A helical minibinder against RecX from Flavobacteriaceae

The binder covers a long, mostly helical surface of the regulatory protein RecX. At one end, nonpolar side chains lie among acidic and polar ones, and toward the other the surface is rich in arginine and lysine. The binder has 65 residues and lays its second helix along this stretch.

Target sequence: MSKEFPTIKEAIQKLEYFCAYQERCHQEVVSKLLDLRMTTIEIDEILVYLITNNFLNEERFACAFARGKHRMKHWGKIRIVNELKCRGISKYNIDKALQEISDEEYCQTFDNIANKNWLSITEKNKLKKRQKFCDYLLRRGFESQLVYEKVKELESQSI

Starting binder: MSLSEAVAEAIAEIRALAEEVKRAIEENPEMSARDKRYLKIYVQYRANEFEEGLEDIEEREEEAQ

All structures and outcomes here are computed rather than measured, with each effect inferred by comparing how modelled interfaces score. Every candidate adds a pair of mutations to the running best, initially the starting binder. Mutations always refer to the binder and lie in its second helix unless noted.

The first candidate combines Tyr38Glu and Ile41Glu. Tyr38 lies against the target's Val30, Thr40, Ile43, Asp44 and Leu47 and hydrogen-bonds to that aspartate, while the binder's Ile41 touches target Gln27 and Val30. It scores far below the running best, and no reliable binding arrangement emerges. Placing negative charges against a partly nonpolar, partly acidic patch is a plausible cause.

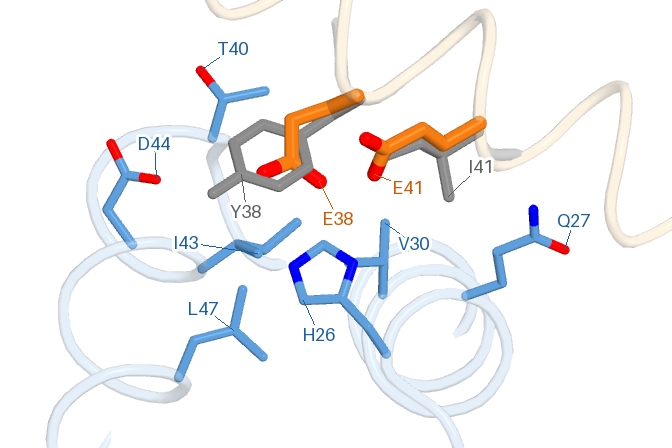
Tyr38Glu and Ile41Glu laid onto the earlier pose near target Gln27, Val30 and Asp44, with old side chains gray, new ones orange and target residues blue. Dashes in these pictures mark polar contacts in a single prediction; the text goes by what most predictions agree on, which may be fewer bonds.

Next come Tyr42Asn and Tyr45Met. Tyr42 rests on the target's Ser31 and Leu34 and hydrogen-bonds to its Asp35, and Tyr45 covers target Gln27, Glu28 and Ser31. The pair scores below the running best. Met45 keeps the same neighbors, but Asn42 bonds to Ser31 instead of Asp35, and the binder shifts. The lost bond or the lost ring surface may be responsible.

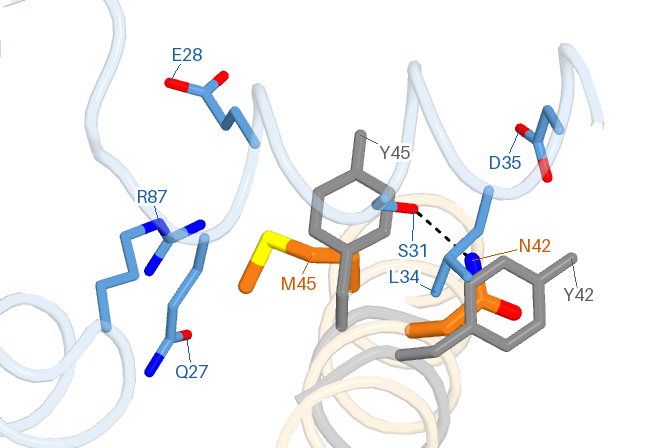
Tyr42Asn and Tyr45Met beside target Gln27, Glu28, Ser31, Leu34 and Asp35.

Ile11Lys changes a first-helix residue with no lasting target contact, and Glu58Asn replaces a residue that forms a salt bridge with target Arg139. This candidate scores above the running best and takes its place. Lys11 stays clear of the target and Asn58 only grazes Arg139. An unfavorable approach between binder Glu55 and target Glu83 disappears, but the mutated residues' own contacts do not explain the gain.

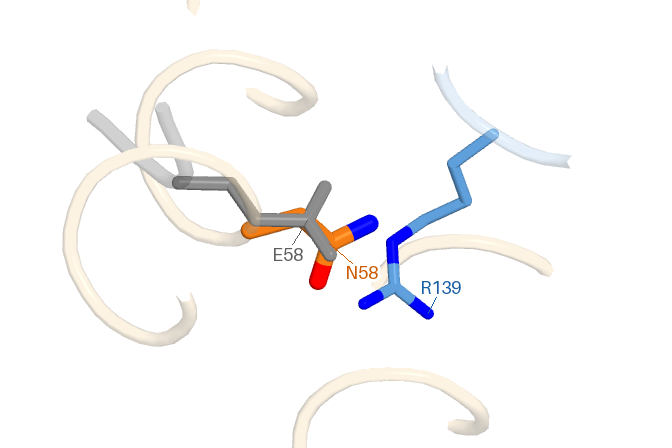
Glu58Asn beside target Arg139.

Arg46Ile and Glu52Arg alter two charged positions. Arg46 pairs with target Asp35, and Glu52 pairs with target Arg87 while sitting close to target Glu83. The result falls far below the running best, with no dependable pose. Both salt bridges are presumably gone, and Arg52 would face another arginine.

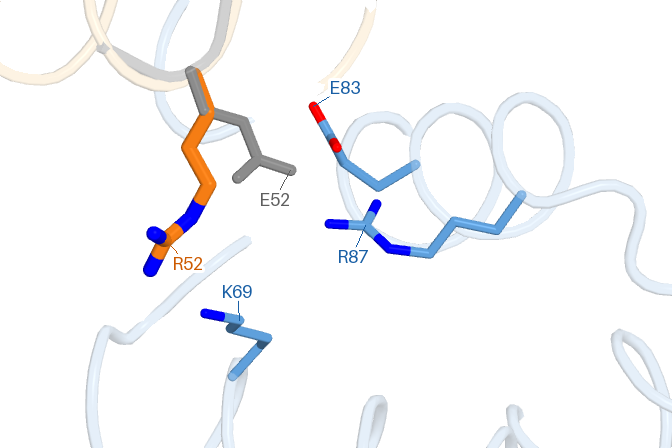
Glu52Arg laid onto the earlier pose near target Lys69, Glu83 and Arg87.

Arg34Asp and Glu62Arg reverse charges at opposite ends of the interface. Arg34 touches the target's Thr40 and Ile41 and pairs with its Asp44, while Glu62 touches target Tyr136 and pairs with Arg139. Together they score below the running best. Asp34 now sits near Asp44 and Arg62 near Arg139, so attraction probably turns to repulsion at both ends.

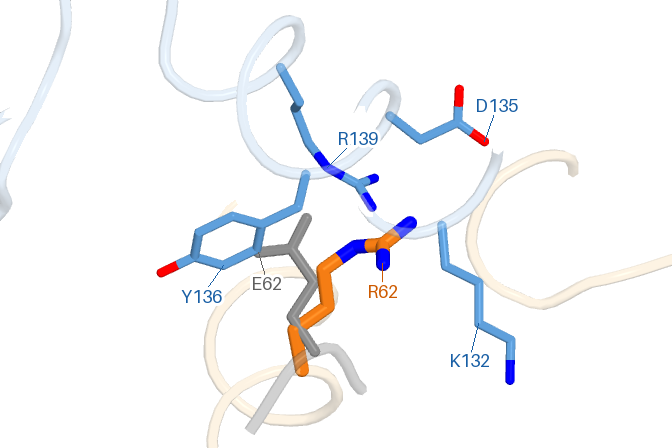
Glu62Arg among target Lys132, Asp135, Tyr136 and Arg139.

Tyr38Trp enlarges the ring on the target patch around Val30 and Leu47, and Glu62Ser replaces the acid paired with target Arg139. This variant scores far below the running best. Trp38 keeps the tyrosine's contacts, and Ser62 still touches Tyr136 and hydrogen-bonds to Arg139. The lost charge pair or a strained fit of the larger ring could contribute, but the contacts hardly explain so large a drop.

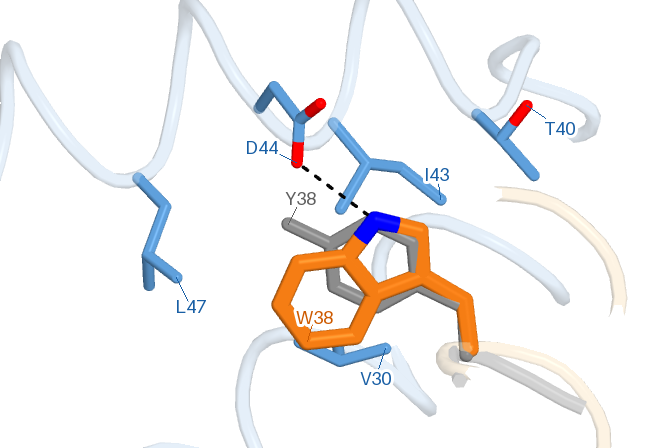
Tyr38Trp against target Val30, Thr40, Ile43, Asp44 and Leu47.

Gln44Leu and Asn58Ser affect light contacts, since Gln44 brushes target Gln27 and Cys86, and Asn58 brushes target Arg139. The candidate comes in below the running best. Leu44 remains marginal, Ser58 loses touch, and binder Asn48 gives up its contact and backbone hydrogen bond with Cys86. That indirect loss may matter more than either new side chain.

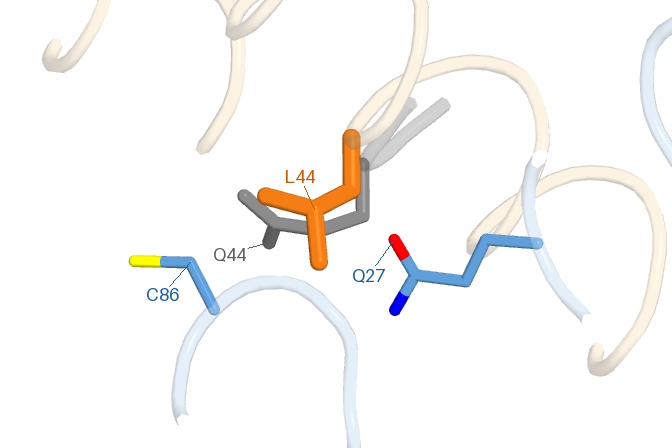
Gln44Leu near target Gln27 and Cys86.

Tyr45Val is paired with Arg46Ile, replacing the ring over target Gln27, Glu28 and Ser31 and the partner of target Asp35. They score far below the running best and leave the binder's placement uncertain. Valine probably covers too little of that surface. Ile46 has now featured in two such results, which suggests that the positive charge matters, though neither isolates it.

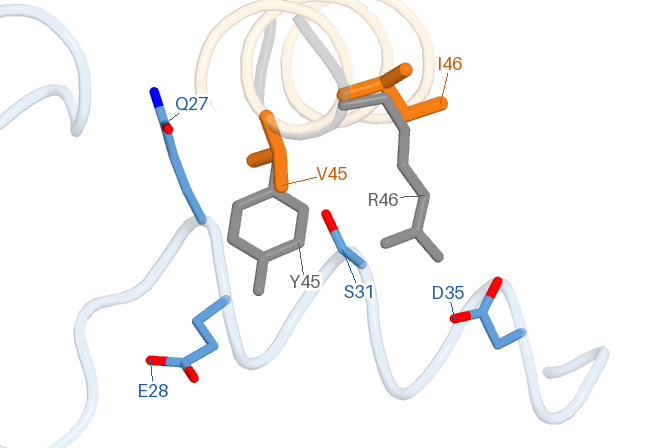
Tyr45Val and Arg46Ile laid onto the earlier pose near target Gln27, Glu28, Ser31 and Asp35.

Arg46Lys and Glu59Asp preserve the charges of residues that pair with target Asp35 and Arg79, respectively. Scoring above the running best, this candidate replaces it. Lys46 keeps the salt bridge to Asp35, and Asp59 reaches both Arg79 and target Arg139. The shorter acid may sit better between the arginines, although the lysine could share the credit.

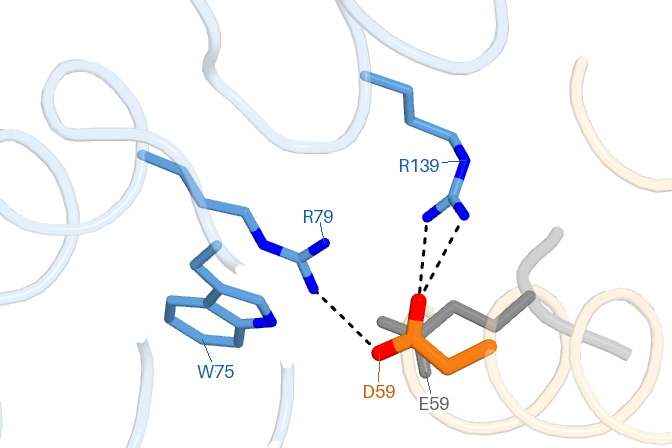
Glu59Asp near target Trp75, Arg79 and Arg139.

Asn48Ile replaces a residue hydrogen-bonded to the backbone of target Cys86, and Glu55Asp shortens one that touches target Arg79 and pairs with Arg139. The pair scores above the running best and is carried forward. Ile48 nestles against Cys86 and target Arg87, while binder Gln44 takes over the backbone bond. Asp55 pairs with Arg79 in place of binder Asp59. Added nonpolar packing may outweigh new like-charge approaches of Asp55 to target Glu83 and binder Lys11 to Arg79.

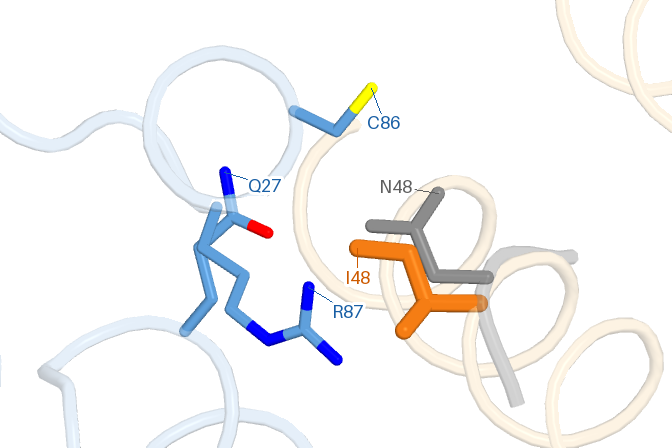
Asn48Ile beside target Gln27, Cys86 and Arg87.

Asp35Gln changes the binder residue hydrogen-bonded to target Thr40, and Tyr42Val removes the ring that lies on target Ser31 and Leu34 and bonds to target Asp35. This combination scores below the running best. Gln35 scarcely reaches Thr40, and Val42 touches target Val30, Ser31 and Leu34 but offers no polar group. The missing hydrogen bonds are a likely cost.

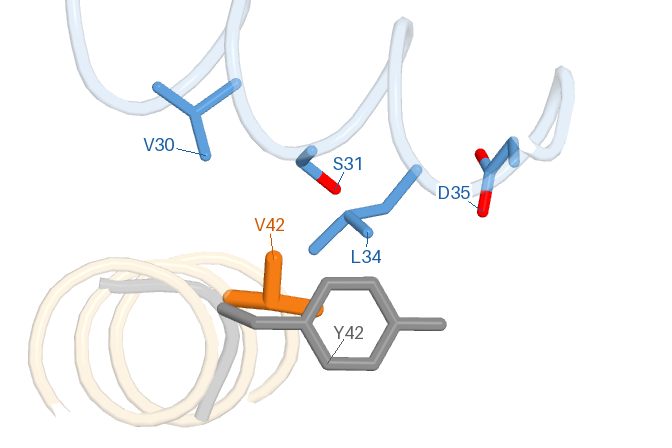
Tyr42Val beside target Val30, Ser31, Leu34 and Asp35.

Tyr38Asp replaces the ring spanning target Val30, Thr40, Ile43, Asp44 and Leu47, and Glu51Asn changes a residue with no steady partner. The candidate scores about level with the running best, which stays. Asp38 touches only Val30 and Thr40, and binder Asp35 loses its bond to Thr40. The contacts do not explain this tolerance, but it suggests that Ile41Glu contributed to the first candidate's drop.

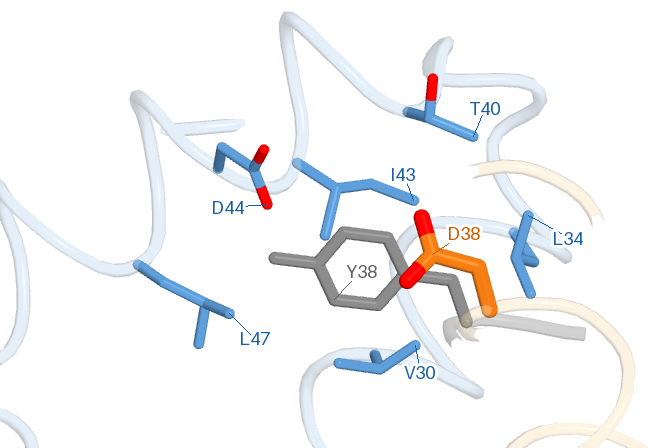
Tyr38Asp near target Val30, Thr40, Ile43, Asp44 and Leu47.

Tyr42Val returns alongside Gln44Tyr, changing the residues that hydrogen-bond to target Asp35 and to the backbone of target Cys86. The outcome is far below the running best, and the model finds no convincing placement. Val42 accompanied a smaller drop before, so a bulky ring crowding the Cys86 region may add to the damage.

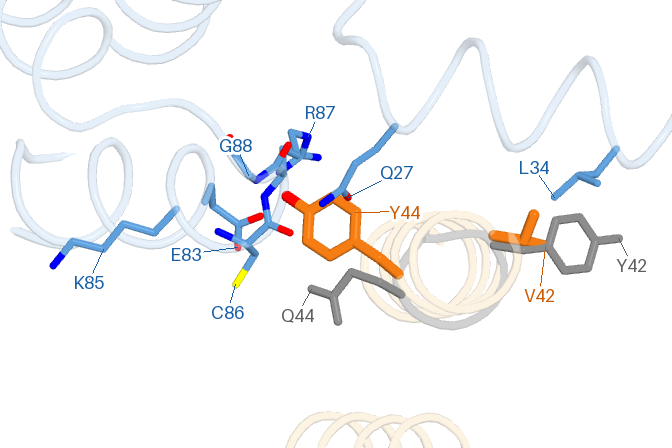
Tyr42Val and Gln44Tyr laid onto the earlier pose near target Leu34, Cys86 and Arg87.

Arg34Lys alters the residue touching target Thr40 and Ile41 and paired with target Asp44, while Ile41Glu changes the binder's contact with target Gln27 and Val30. These score below the running best. Lys34 keeps the salt bridge but loses the target's isoleucine, Glu41 loses Val30, and binder Arg37 no longer pairs with Asp44. Reduced nonpolar contact is a reasonable explanation.

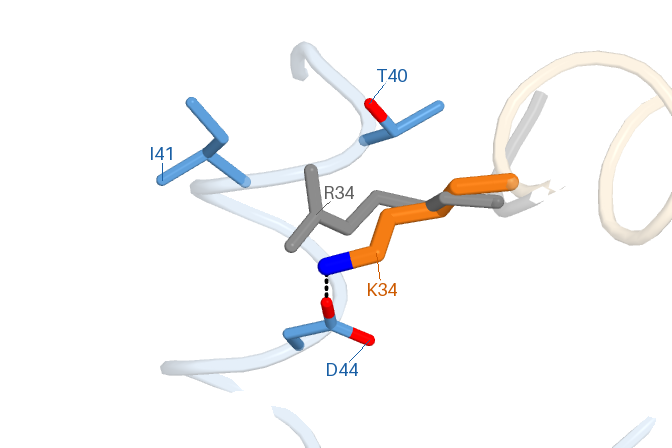
Arg34Lys beside target Thr40, Ile41 and Asp44.

Arg34Tyr and Tyr42Phe replace the side chains that form a salt bridge with target Asp44 and a hydrogen bond with target Asp35. The variant ends up below the running best. Tyr34 hydrogen-bonds to Asp44 and the backbone of target Thr40. Phe42 still rests on target Ser31 and Leu34 but has no hydroxyl for Asp35, a loss that may matter, since every substitution so far that breaks this bond accompanies a drop.

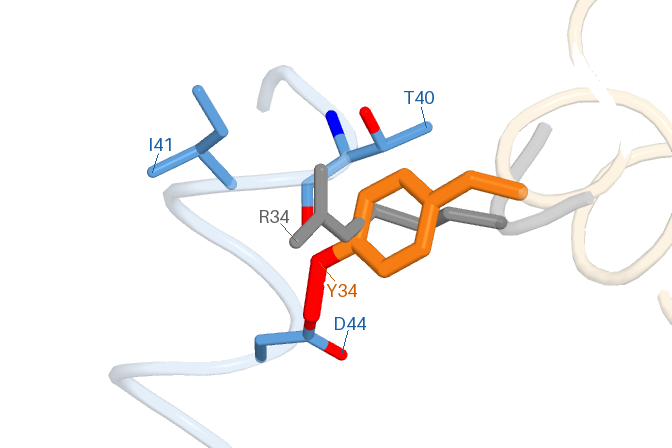
Arg34Tyr beside target Thr40, Ile41 and Asp44.

Arg34Lys, at the contact with target Thr40, Ile41 and Asp44, is now joined by Ile48Thr, at the contact with target Cys86 and Arg87. The pair scores below the running best. Lys34 again keeps its salt bridge. Thr48 touches only Arg87, and binder Gln44 loses its backbone bond to Cys86, so a looser hold on that cysteine may be the cause.

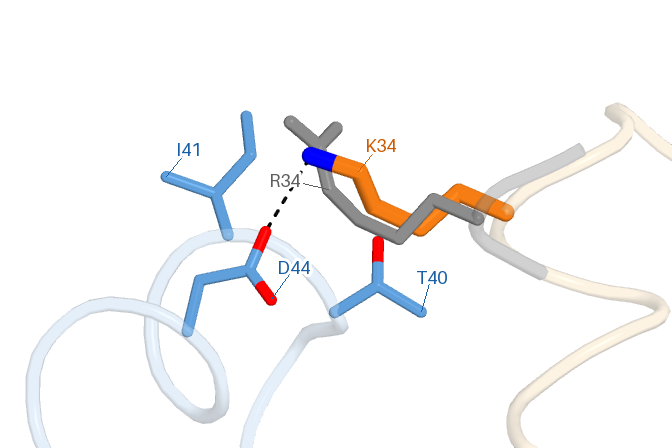
Arg34Lys near target Thr40, Ile41 and Asp44.

Arg34Ala removes a salt bridge to target Asp44, and Tyr42Gln replaces the ring on target Ser31 and Leu34 that bonds to target Asp35. This candidate roughly ties with the running best and is not adopted. Ala34 touches only target Thr40. Gln42 keeps the packing and the Asp35 bond and adds a bond to the Ser31 backbone. Polar reach may thus count for more than a ring at position 42, and the salt bridge at position 34 appears dispensable in this pairing.

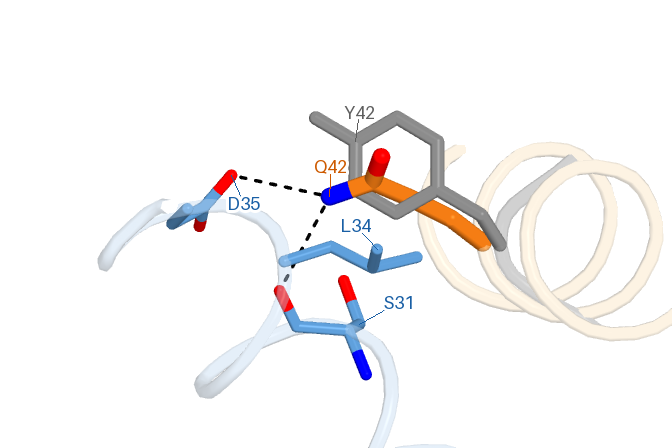
Tyr42Gln beside target Ser31, Leu34 and Asp35.

The overall best carries Ile11Lys, Arg46Lys, Asn48Ile, Glu55Asp, Glu58Asn and Glu59Asp. It scores far above the starting binder, and its interface is predicted with confidence.

Final binder: MSLSEAVAEAKAEIRALAEEVKRAIEENPEMSARDKRYLKIYVQYKAIEFEEGLDDINDREEEAQ

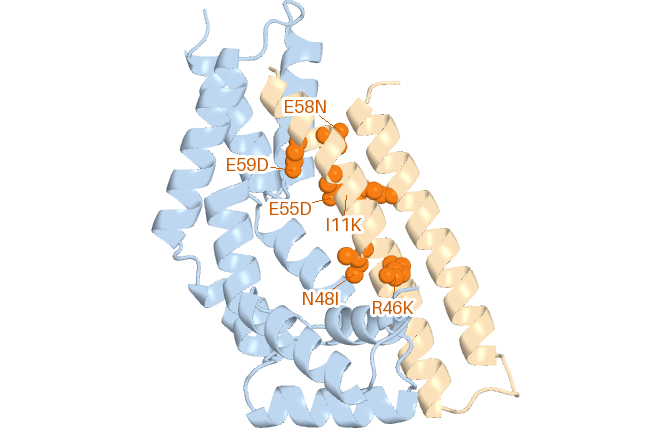
The whole final complex, with the target pale blue, the binder pale orange and side chains that differ from the start as orange spheres.

The predictions favor a helix that matches the changing chemistry of this surface, although paired mutations make each individual preference an inference. Near the target's Gln27, Val30 and Asp35, they favor nonpolar Ile41, a broad Tyr45 and a positive residue at binder position 46. Position 42 does best with tyrosine or glutamine, both able to hydrogen-bond to target Asp35. Binder Arg34 and Tyr38 remain around target Thr40 and Asp44, yet each can be replaced by a small residue in one pairing without a clear predicted cost.

In the middle, the favored arrangement has binder Ile48 against target Cys86 and Arg87, with binder Gln44 bonding to the cysteine's backbone. Along the basic stretch, the models favor acids on the binder: Glu52 for target Arg87, Asp55 for Arg79, Asp59 for Lys73, and Glu62 for Arg139 and Arg140. Binder position 58 does not appear to need a charge.

The predictions argue against charge reversals at binder positions 34, 52 and 62, an acid at 41, and isoleucine at 46. They also disfavor tryptophan at 38, leucine or tyrosine at 44, smaller side chains at 45, and any residue at 42 that cannot hydrogen-bond to the target's Asp35.